# Nanobody designs against an Enterobacterales DUF600 family protein

Target, a DUF600 family protein (possibly a single domain): MRDDQEIYNDIGKVLFSIAPEDASKVIVSASLEPENDSGEFTYDYADKNGEEKWINDPRDASPQLLDLLVELRTYLLDAFKSEKPPFWHSCVVTLDVEKVKLNINFKYED

Starting nanobody, numbered sequentially like the target: QVQLQESGGGLVMTGGSLRLSCAVSGRTSNVNMAAWFRQAPGKEREFVSGMLGFNGRTYSADSVKDRFTISRDKTKNTVYLQMNSLKPEDTAVYYCAAAIFISGYSIREDSAYDYWGQGTQVTVSS

The two are predicted to dock like this:
Amino acid sequence: MRDDQEIYNDIGKVLFSIAPEDASKVIVSASLEPENDSGEFTYDYADKNGEEKWINDPRDASPQLLDLLVELRTYLLDAFKSEKPPFWHSCVVTLDVEKVKLNINFKYED
Amino acid sequence: QVQLQESGGGLVMTGGSLRLSCAVSGRTSNVNMAAWFRQAPGKEREFVSGMLGFNGRTYSADSVKDRFTISRDKTKNTVYLQMNSLKPEDTAVYYCAAAIFISGYSIREDSAYDYWGQGTQVTVSS
């Protein structure tokens, strides 16, 4: 099993691959089913002036991000070594294109 | 593991040019970010220029962006910094840095880099 830094790195590369030429930031909202087999994704970006726009052609990002985010969730659940580890079903992934900085904000369930 | 060794520093007149080289050895296929930093006496180390390995996009500090160019030669596993129109304020020890991962730190921050060279001195005389 890969460590989380390798998974984060691949997520970053996917976001770079779909970033429009004028993007300063890429924003992906993801909602994953508990069964690990499907999810819903929205793709937005901010241009150099800060104006938010839809990414019209996310190419193969959704199946790639589904696989990567499922891998990350599995890693985190396994890393806690617990019968009831923290579980999340959605997150917001943000790539700052100018700083090359990736952040993932998870929304955990009770 | 990645090891870095800088070369090409020296003494140059104001307005001159130098090209720094950074030889990258070890697991070089895993390097996703490379950068040059510099440190003048009595000052904090500062970002000069950086690049991404997978798409070649480059980033430079505003003070050097029209004068310095970062590049690489994949066949030689070498990262370069071409420095043109040198000024006395460019005098510093220049460090090559590399990272395997895109982290929560900016490419412009030294905390983003896991591997560092020993540095090479650049001195710009008036």
């Amino acid at each position: 099993m890969r460590d989380d830094q390798e998974i984060y790195n691949d997520i970053g590369k996917v976001l770079f691959s779909i970033a429009p030429e004028d993007a300063s930031k890429v924003i992906v909202s993801a909602s994953l089913e508990p069964e690990n087999d499907s999810g819903e994704f929205t793709y937005d970006y901010a241009d150099k002036n800060g104006e938010e726009k839809w990414i019209n052609d996310p190419r193969d990002a959704s199946p790639q991000l589904l696989d990567l985010l499922v891998e990350l969730r599995t890693y985190l659940l396994d890393a806690f070594k617990s019968e009831k580890p923290p579980f999340w079903h959605s997150c917001v992934v943000t790539l700052d294109v100018e700083k090359v900085k990736l952040n993932i904000n998870f929304k955990y369930e009770d | 593991q990645v090891q870095l060794q800088e070369s090409g520093g020296g003494l140059v007149m104001t307005g001159g040019s130098l090209r720094l080289s950074c030889a990258v050895s070890g697991r070089t296929s895993n390097v996703n970010m490379a950068a040059w930093f510099r440190q003048a006496p009595g000052k904090e180390r500062e970002f000069v220029s950086g690049m991404l390995g997978f798409n070649g996009r480059t980033y430079s500090a505003d003070s050097v962006k029209d004068r310095f160019t970062i590049s690489r030669d994949k066949t030689k596993n070498t990262v370069y910094l071409q420095m043109n129109s040198l000024k006395p304020e460019d005098t510093a020890v220049y460090y090559c840095a590399a990272a395997i991962f895109i982290s929560g730190y900016s490419i412009r921050e030294d905390s983003a880099y896991d591997y560092w060279g020993q540095g090479t001195q650049v001195t710009v005389s008036s």

All structures, and all judgments of whether a mutation helped, hurt or preserved binding, were computed rather than measured.

## CDR3 at the target strand

The first design combined S103T and Y105R in the nanobody's CDR3. Both original residues grazed target V100 and K101, and S103 also brushed target L102. The pair seemed favorable to predicted binding, and the design became the parent sequence. The new side chains still made only glancing contacts, while binder R57 settled against target F16. Threonine's preference for extended backbones may have suited the neighboring target strand, but neither mutation was tested alone.

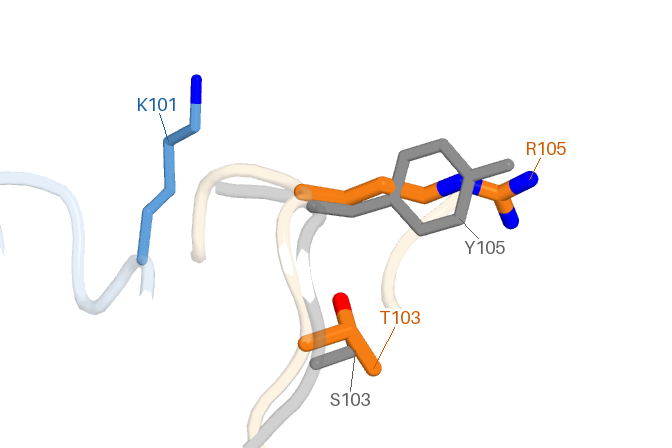
S103T and Y105R near target K101, with old side chains gray, new ones orange and target residues blue. The close-ups each come from a single predicted structure, whose polar contacts are dashed; the description keeps to bonds found in a majority of the models.

## CDR2 and the helix-facing side of CDR3

N55F and Y59N were tried together. N55 had only skimmed target F16, whereas Y59 hydrogen-bonded to the backbone of target V97 and lay against target E98 and V100. Predicted binding was greatly weakened relative to the parent sequence. No reliable pose emerged, possibly because asparagine could not replace tyrosine's reach and flat surface.

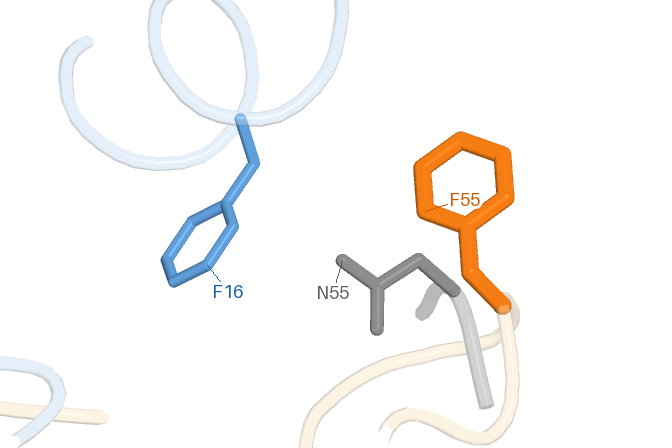
N55F beside target F16, overlaid on the parent's pose.

Y59E changed the same tyrosine, alongside F101Q, which replaced a ring resting on target helix residues Q5, E6 and N9. For modelled binding, the pair was strongly detrimental. The nanobody could not be placed with confidence. Both aromatic surfaces were gone, and glutamate may also have been repelled by target E98.

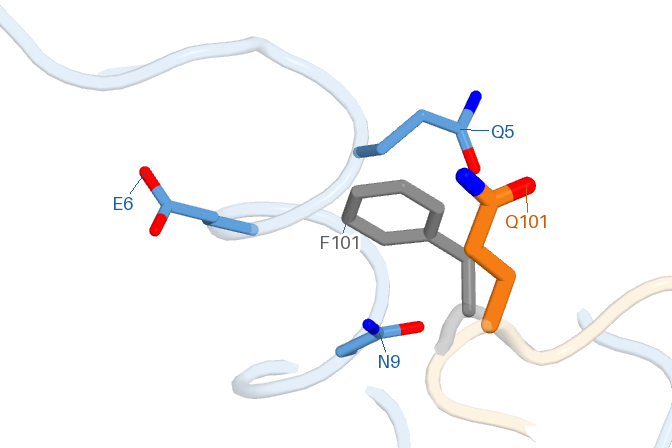
F101Q with target Q5, E6 and N9.

Y59N was then tested alone, replacing the tyrosine that spanned target V97, E98 and V100. The computed annotation was sharply affinity-reducing. The pose was again uncertain, so this mutation sufficed to explain its earlier failure with N55F. A short amide probably could neither reach the target backbone nor cover the valine.

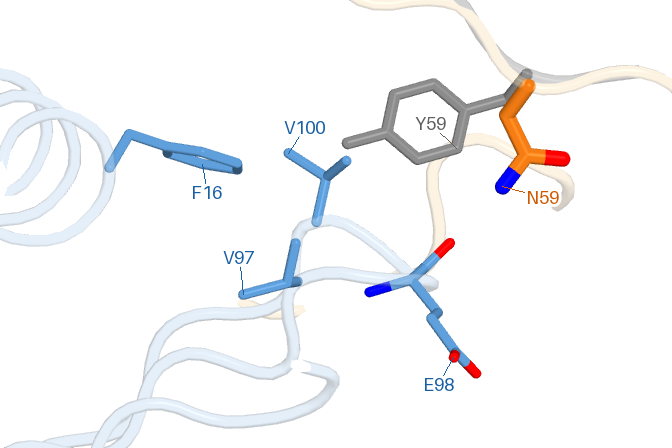
Y59N overlaid on the parent's pose, with target F16, V97, E98 and V100.

The next design paired F101Y, at the ring on target Q5, E6 and N9, with D110E, at a residue lacking any steady target contact. With these mutations, the binder was expected to bind about as tightly, and the parent sequence was kept. Tyrosine covered the same helix residues and E110 made no lasting contact, consistent with both changes being conservative.

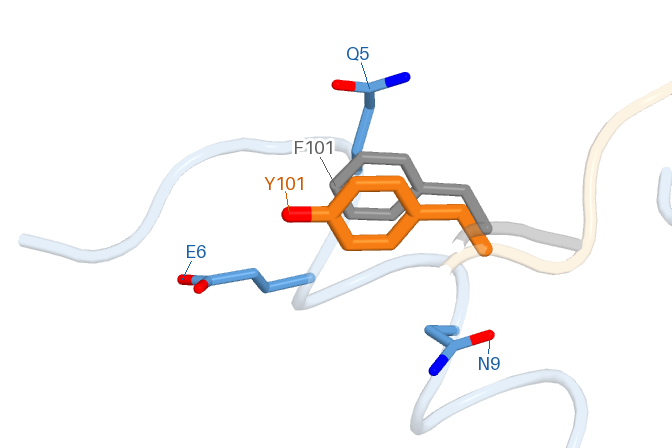
F101Y against target Q5, E6 and N9.

## The margins of the interface

N55P and G104L altered residues that lightly touched the target, N55 at target F16 and G104 at target K101 and L102. Together they appeared highly unfavorable to predicted binding. No dependable pose was found. Proline could have distorted CDR2, or leucine could have crowded the target strand.

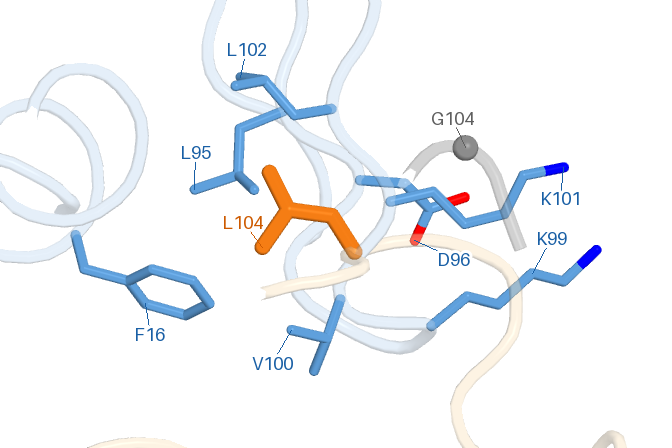
G104L overlaid on the parent's pose, near target K99, V100, K101 and L102.

N32K replaced a CDR1 residue hydrogen-bonded to target K13, and the accompanying R105G removed a side chain that skimmed target K99, V100 and K101. The computed call was much weaker binding than the parent's, with no convincing pose. Lysine may have been repelled by target K13, and glycine may have loosened CDR3.

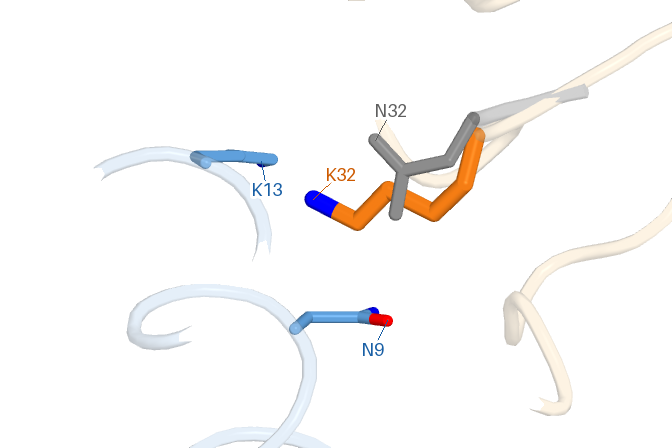
N32K overlaid on the parent's pose, with target N9 and K13.

S106T changed a serine that lay against target K101 in the parent sequence. For predicted binding, it was severely detrimental. The model gave no trustworthy placement and thus no contacts to explain the loss, though the extra methyl group may not have fitted.

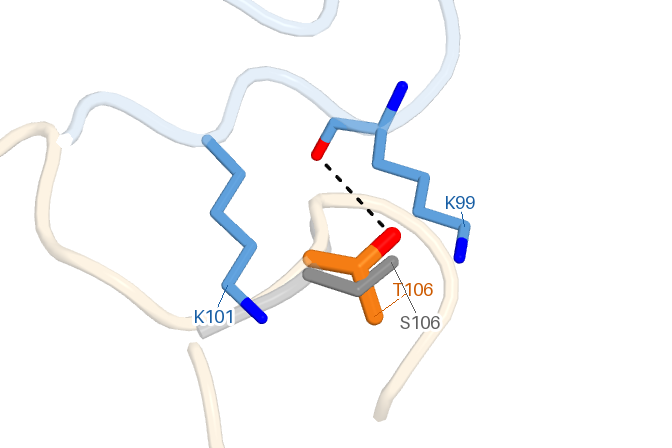
S106T near target K99 and K101.

R57F and G104V replaced an arginine resting on target F16 and the glycine beside target K101 and L102. The pair was annotated as strongly affinity-reducing in the prediction, and its pose was unresolved. Both designs that enlarged G104 had now failed, suggesting a need for little bulk or a flexible backbone there, although each carried a second mutation.

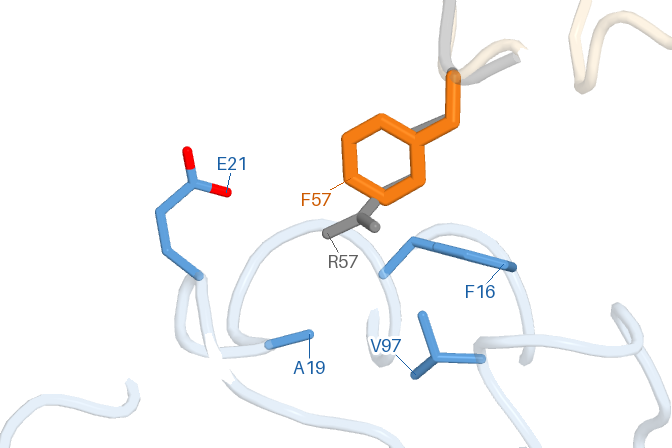
R57F overlaid on the parent's pose, with target F16, A19, E21 and V97.

## The hydrophobic patch and the CDR3 backbone

L52I changed a CDR2 leucine that contacted target F16 and V100. With it, the binder was expected to bind less tightly, and it was dropped. Isoleucine kept those contacts and binder M33 reached target V100, but binder N32 lost its hydrogen bond to target K13. Branching closer to the backbone may have shifted the neighboring loop.

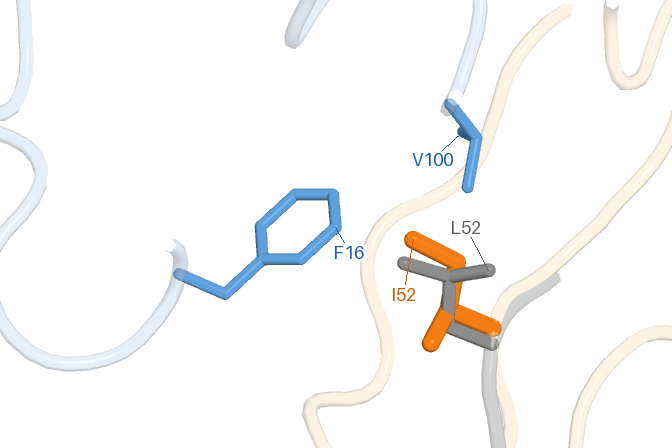
L52I with target F16 and V100.

A99R was combined with F101Y in CDR3. A99 had no persistent target contact, while F101 lay on target Q5, E6 and N9. The combination seemed favorable to modelled binding and became the parent sequence. R99 hydrogen-bonded to the backbone of target V100, and Y101 rested on target Q5. Binder R57 left target F16 and sat near the like-charged target K48. Since F101Y had made little difference alongside D110E, arginine's long reach was the likelier source of the gain, though it was never isolated.

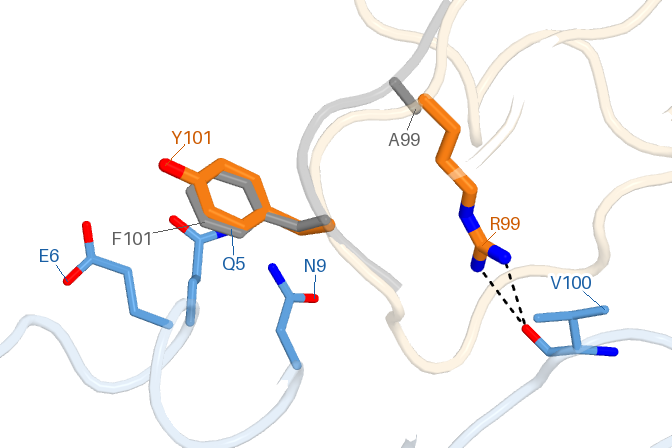
A99R and F101Y with target Q5, E6, N9 and V100.

I107Y replaced a residue that packed against target K99 and V100 and shared a backbone hydrogen bond with that lysine. Computed binding was greatly weakened relative to the parent sequence. Tyrosine preserved these contacts and added target E98, and binder T103 met target Y8, but T103 lost its backbone hydrogen bond to target L102. The larger ring may have pushed CDR3 out of alignment with the strand.

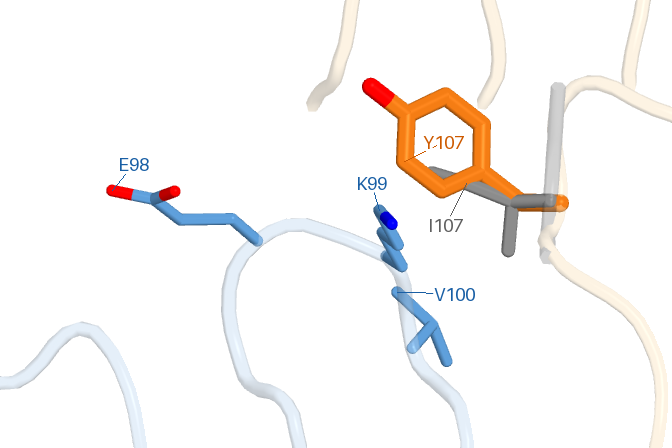
I107Y with target E98, K99 and V100.

Y101L and I107Q replaced the ring on target Q5 and the isoleucine on target K99 and V100. For predicted binding, they were very detrimental, leaving no credible pose. Losing a flat surface at the helix, putting a polar amide against the valine, or both could have been responsible.

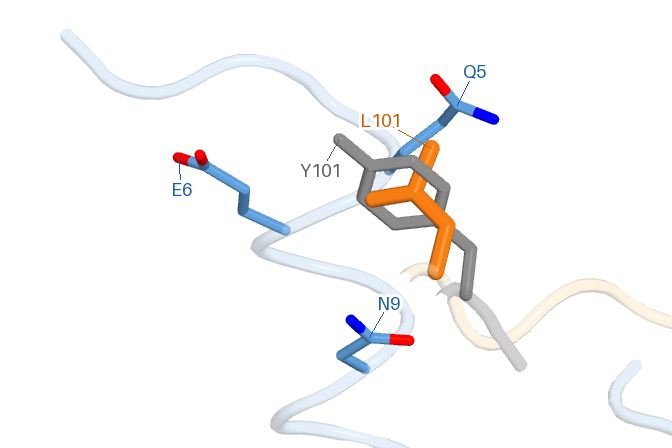
Y101L overlaid on the parent's pose, with target Q5, E6 and N9.

I100R and I102T changed isoleucines whose backbones hydrogen-bonded to target N9; I102 also contacted target V100. The computed annotation was heavily affinity-reducing, and the binding mode was uncertain. Backbone bonds need no particular side chain, but these polar replacements may have removed the packing that held the loop in place.

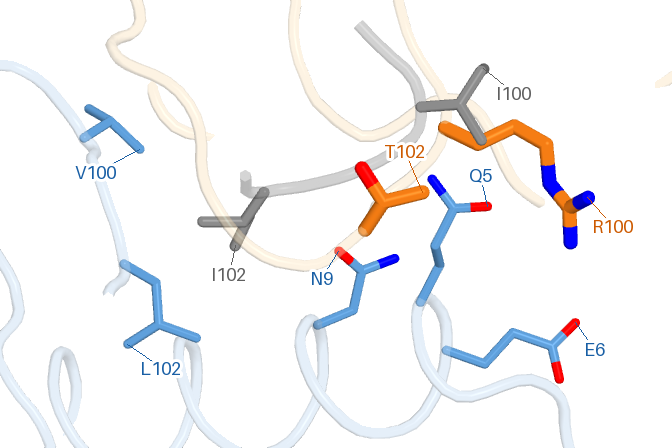
I100R and I102T overlaid on the parent's pose, with target Q5, E6, N9, V100 and L102.

L52R and F54E altered the CDR2 residues flanking target F16, with L52 also touching target V100 and F54 target K13. With both, the binder was expected to bind far less tightly. No well-defined pose remained. Burying charges on this hydrophobic patch probably cost more than any attraction between glutamate and target K13 could repay.

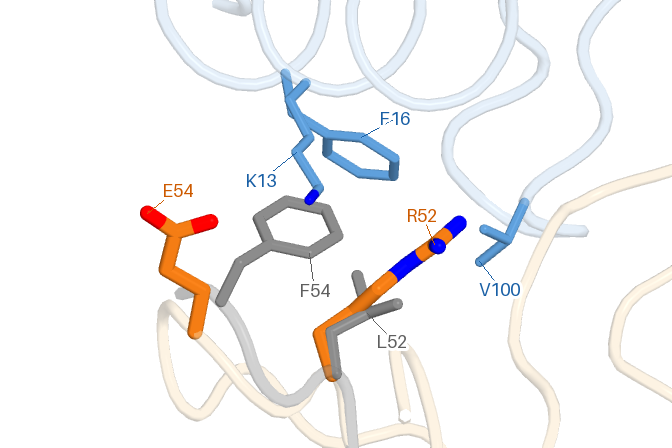
L52R and F54E overlaid on the parent's pose, with target K13, F16 and V100.

## CDR1 and CDR3 between helix and strand

N32F replaced an asparagine that, in the current parent, hydrogen-bonded to target N9. It seemed highly favorable to predicted binding and was carried forward. The ring lay against target N9 and K13, while binder Y101 gained contact with target E6, and binder I102 with target Y8 and K101. Covering the helix, including lysine's hydrocarbon stem, apparently outweighed the lost hydrogen bond and may have seated CDR3 more snugly.

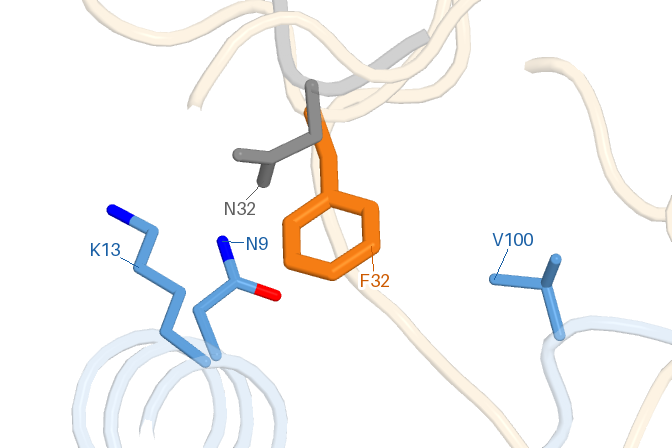
N32F with target N9, K13 and V100.

I102L and I107M were tried together. I102 contacted target Y8, V100, K101 and L102, I107 contacted target K99 and V100, and both made backbone hydrogen bonds. Predicted binding was essentially unchanged, so the parent sequence stayed. The backbone bonds and most packing survived, although L102 in the binder no longer touched target Y8 and nearby contacts shifted. Similarly sized aliphatic side chains evidently could serve here.

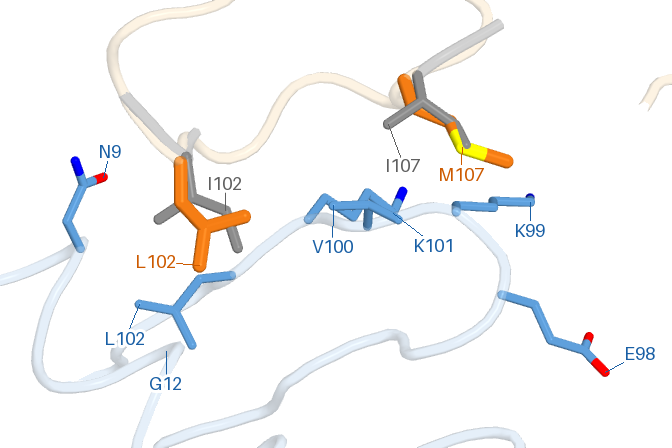
I102L and I107M with target N9, K99, V100, K101 and L102.

## What the target asks of a binder

The best design carried N32F, A99R, F101Y, S103T and Y105R. It had a confidently modelled interface and was predicted to bind far better than the starting nanobody.

Final sequence: QVQLQESGGGLVMTGGSLRLSCAVSGRTSNVFMAAWFRQAPGKEREFVSGMLGFNGRTYSADSVKDRFTISRDKTKNTVYLQMNSLKPEDTAVYYCAARIYITGRSIREDSAYDYWGQGTQVTVSS

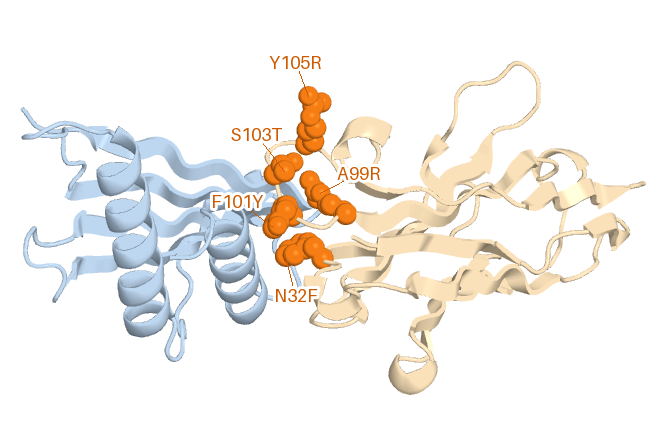
The final complex, with the target pale blue, the binder pale orange and side chains that differ from the start as orange spheres.

The predictions favored covering the target helix with aromatic rings: phenylalanine at binder position 32 against target N9 and K13, and tyrosine or phenylalanine at 101 near target Q5 and E6. Around target F16 and V100, they favored binder L52, F54 and especially Y59, whose reach extended to the backbone of target V97.

In CDR3, they favored preserving the backbone bonds from binder I100 and I102 to target N9, from T103 to target L102 and from I107 to target K99. Aliphatic side chains suited binder positions 102 and 107, and the long R99 reached the backbone of target V100.

The single changes to avoid were Y59N, S106T, I107Y and, less severely, L52I. Paired mutations also argued, less conclusively, against enlarging binder G104, placing lysine near target K13, and putting charged or polar side chains on the hydrophobic patch.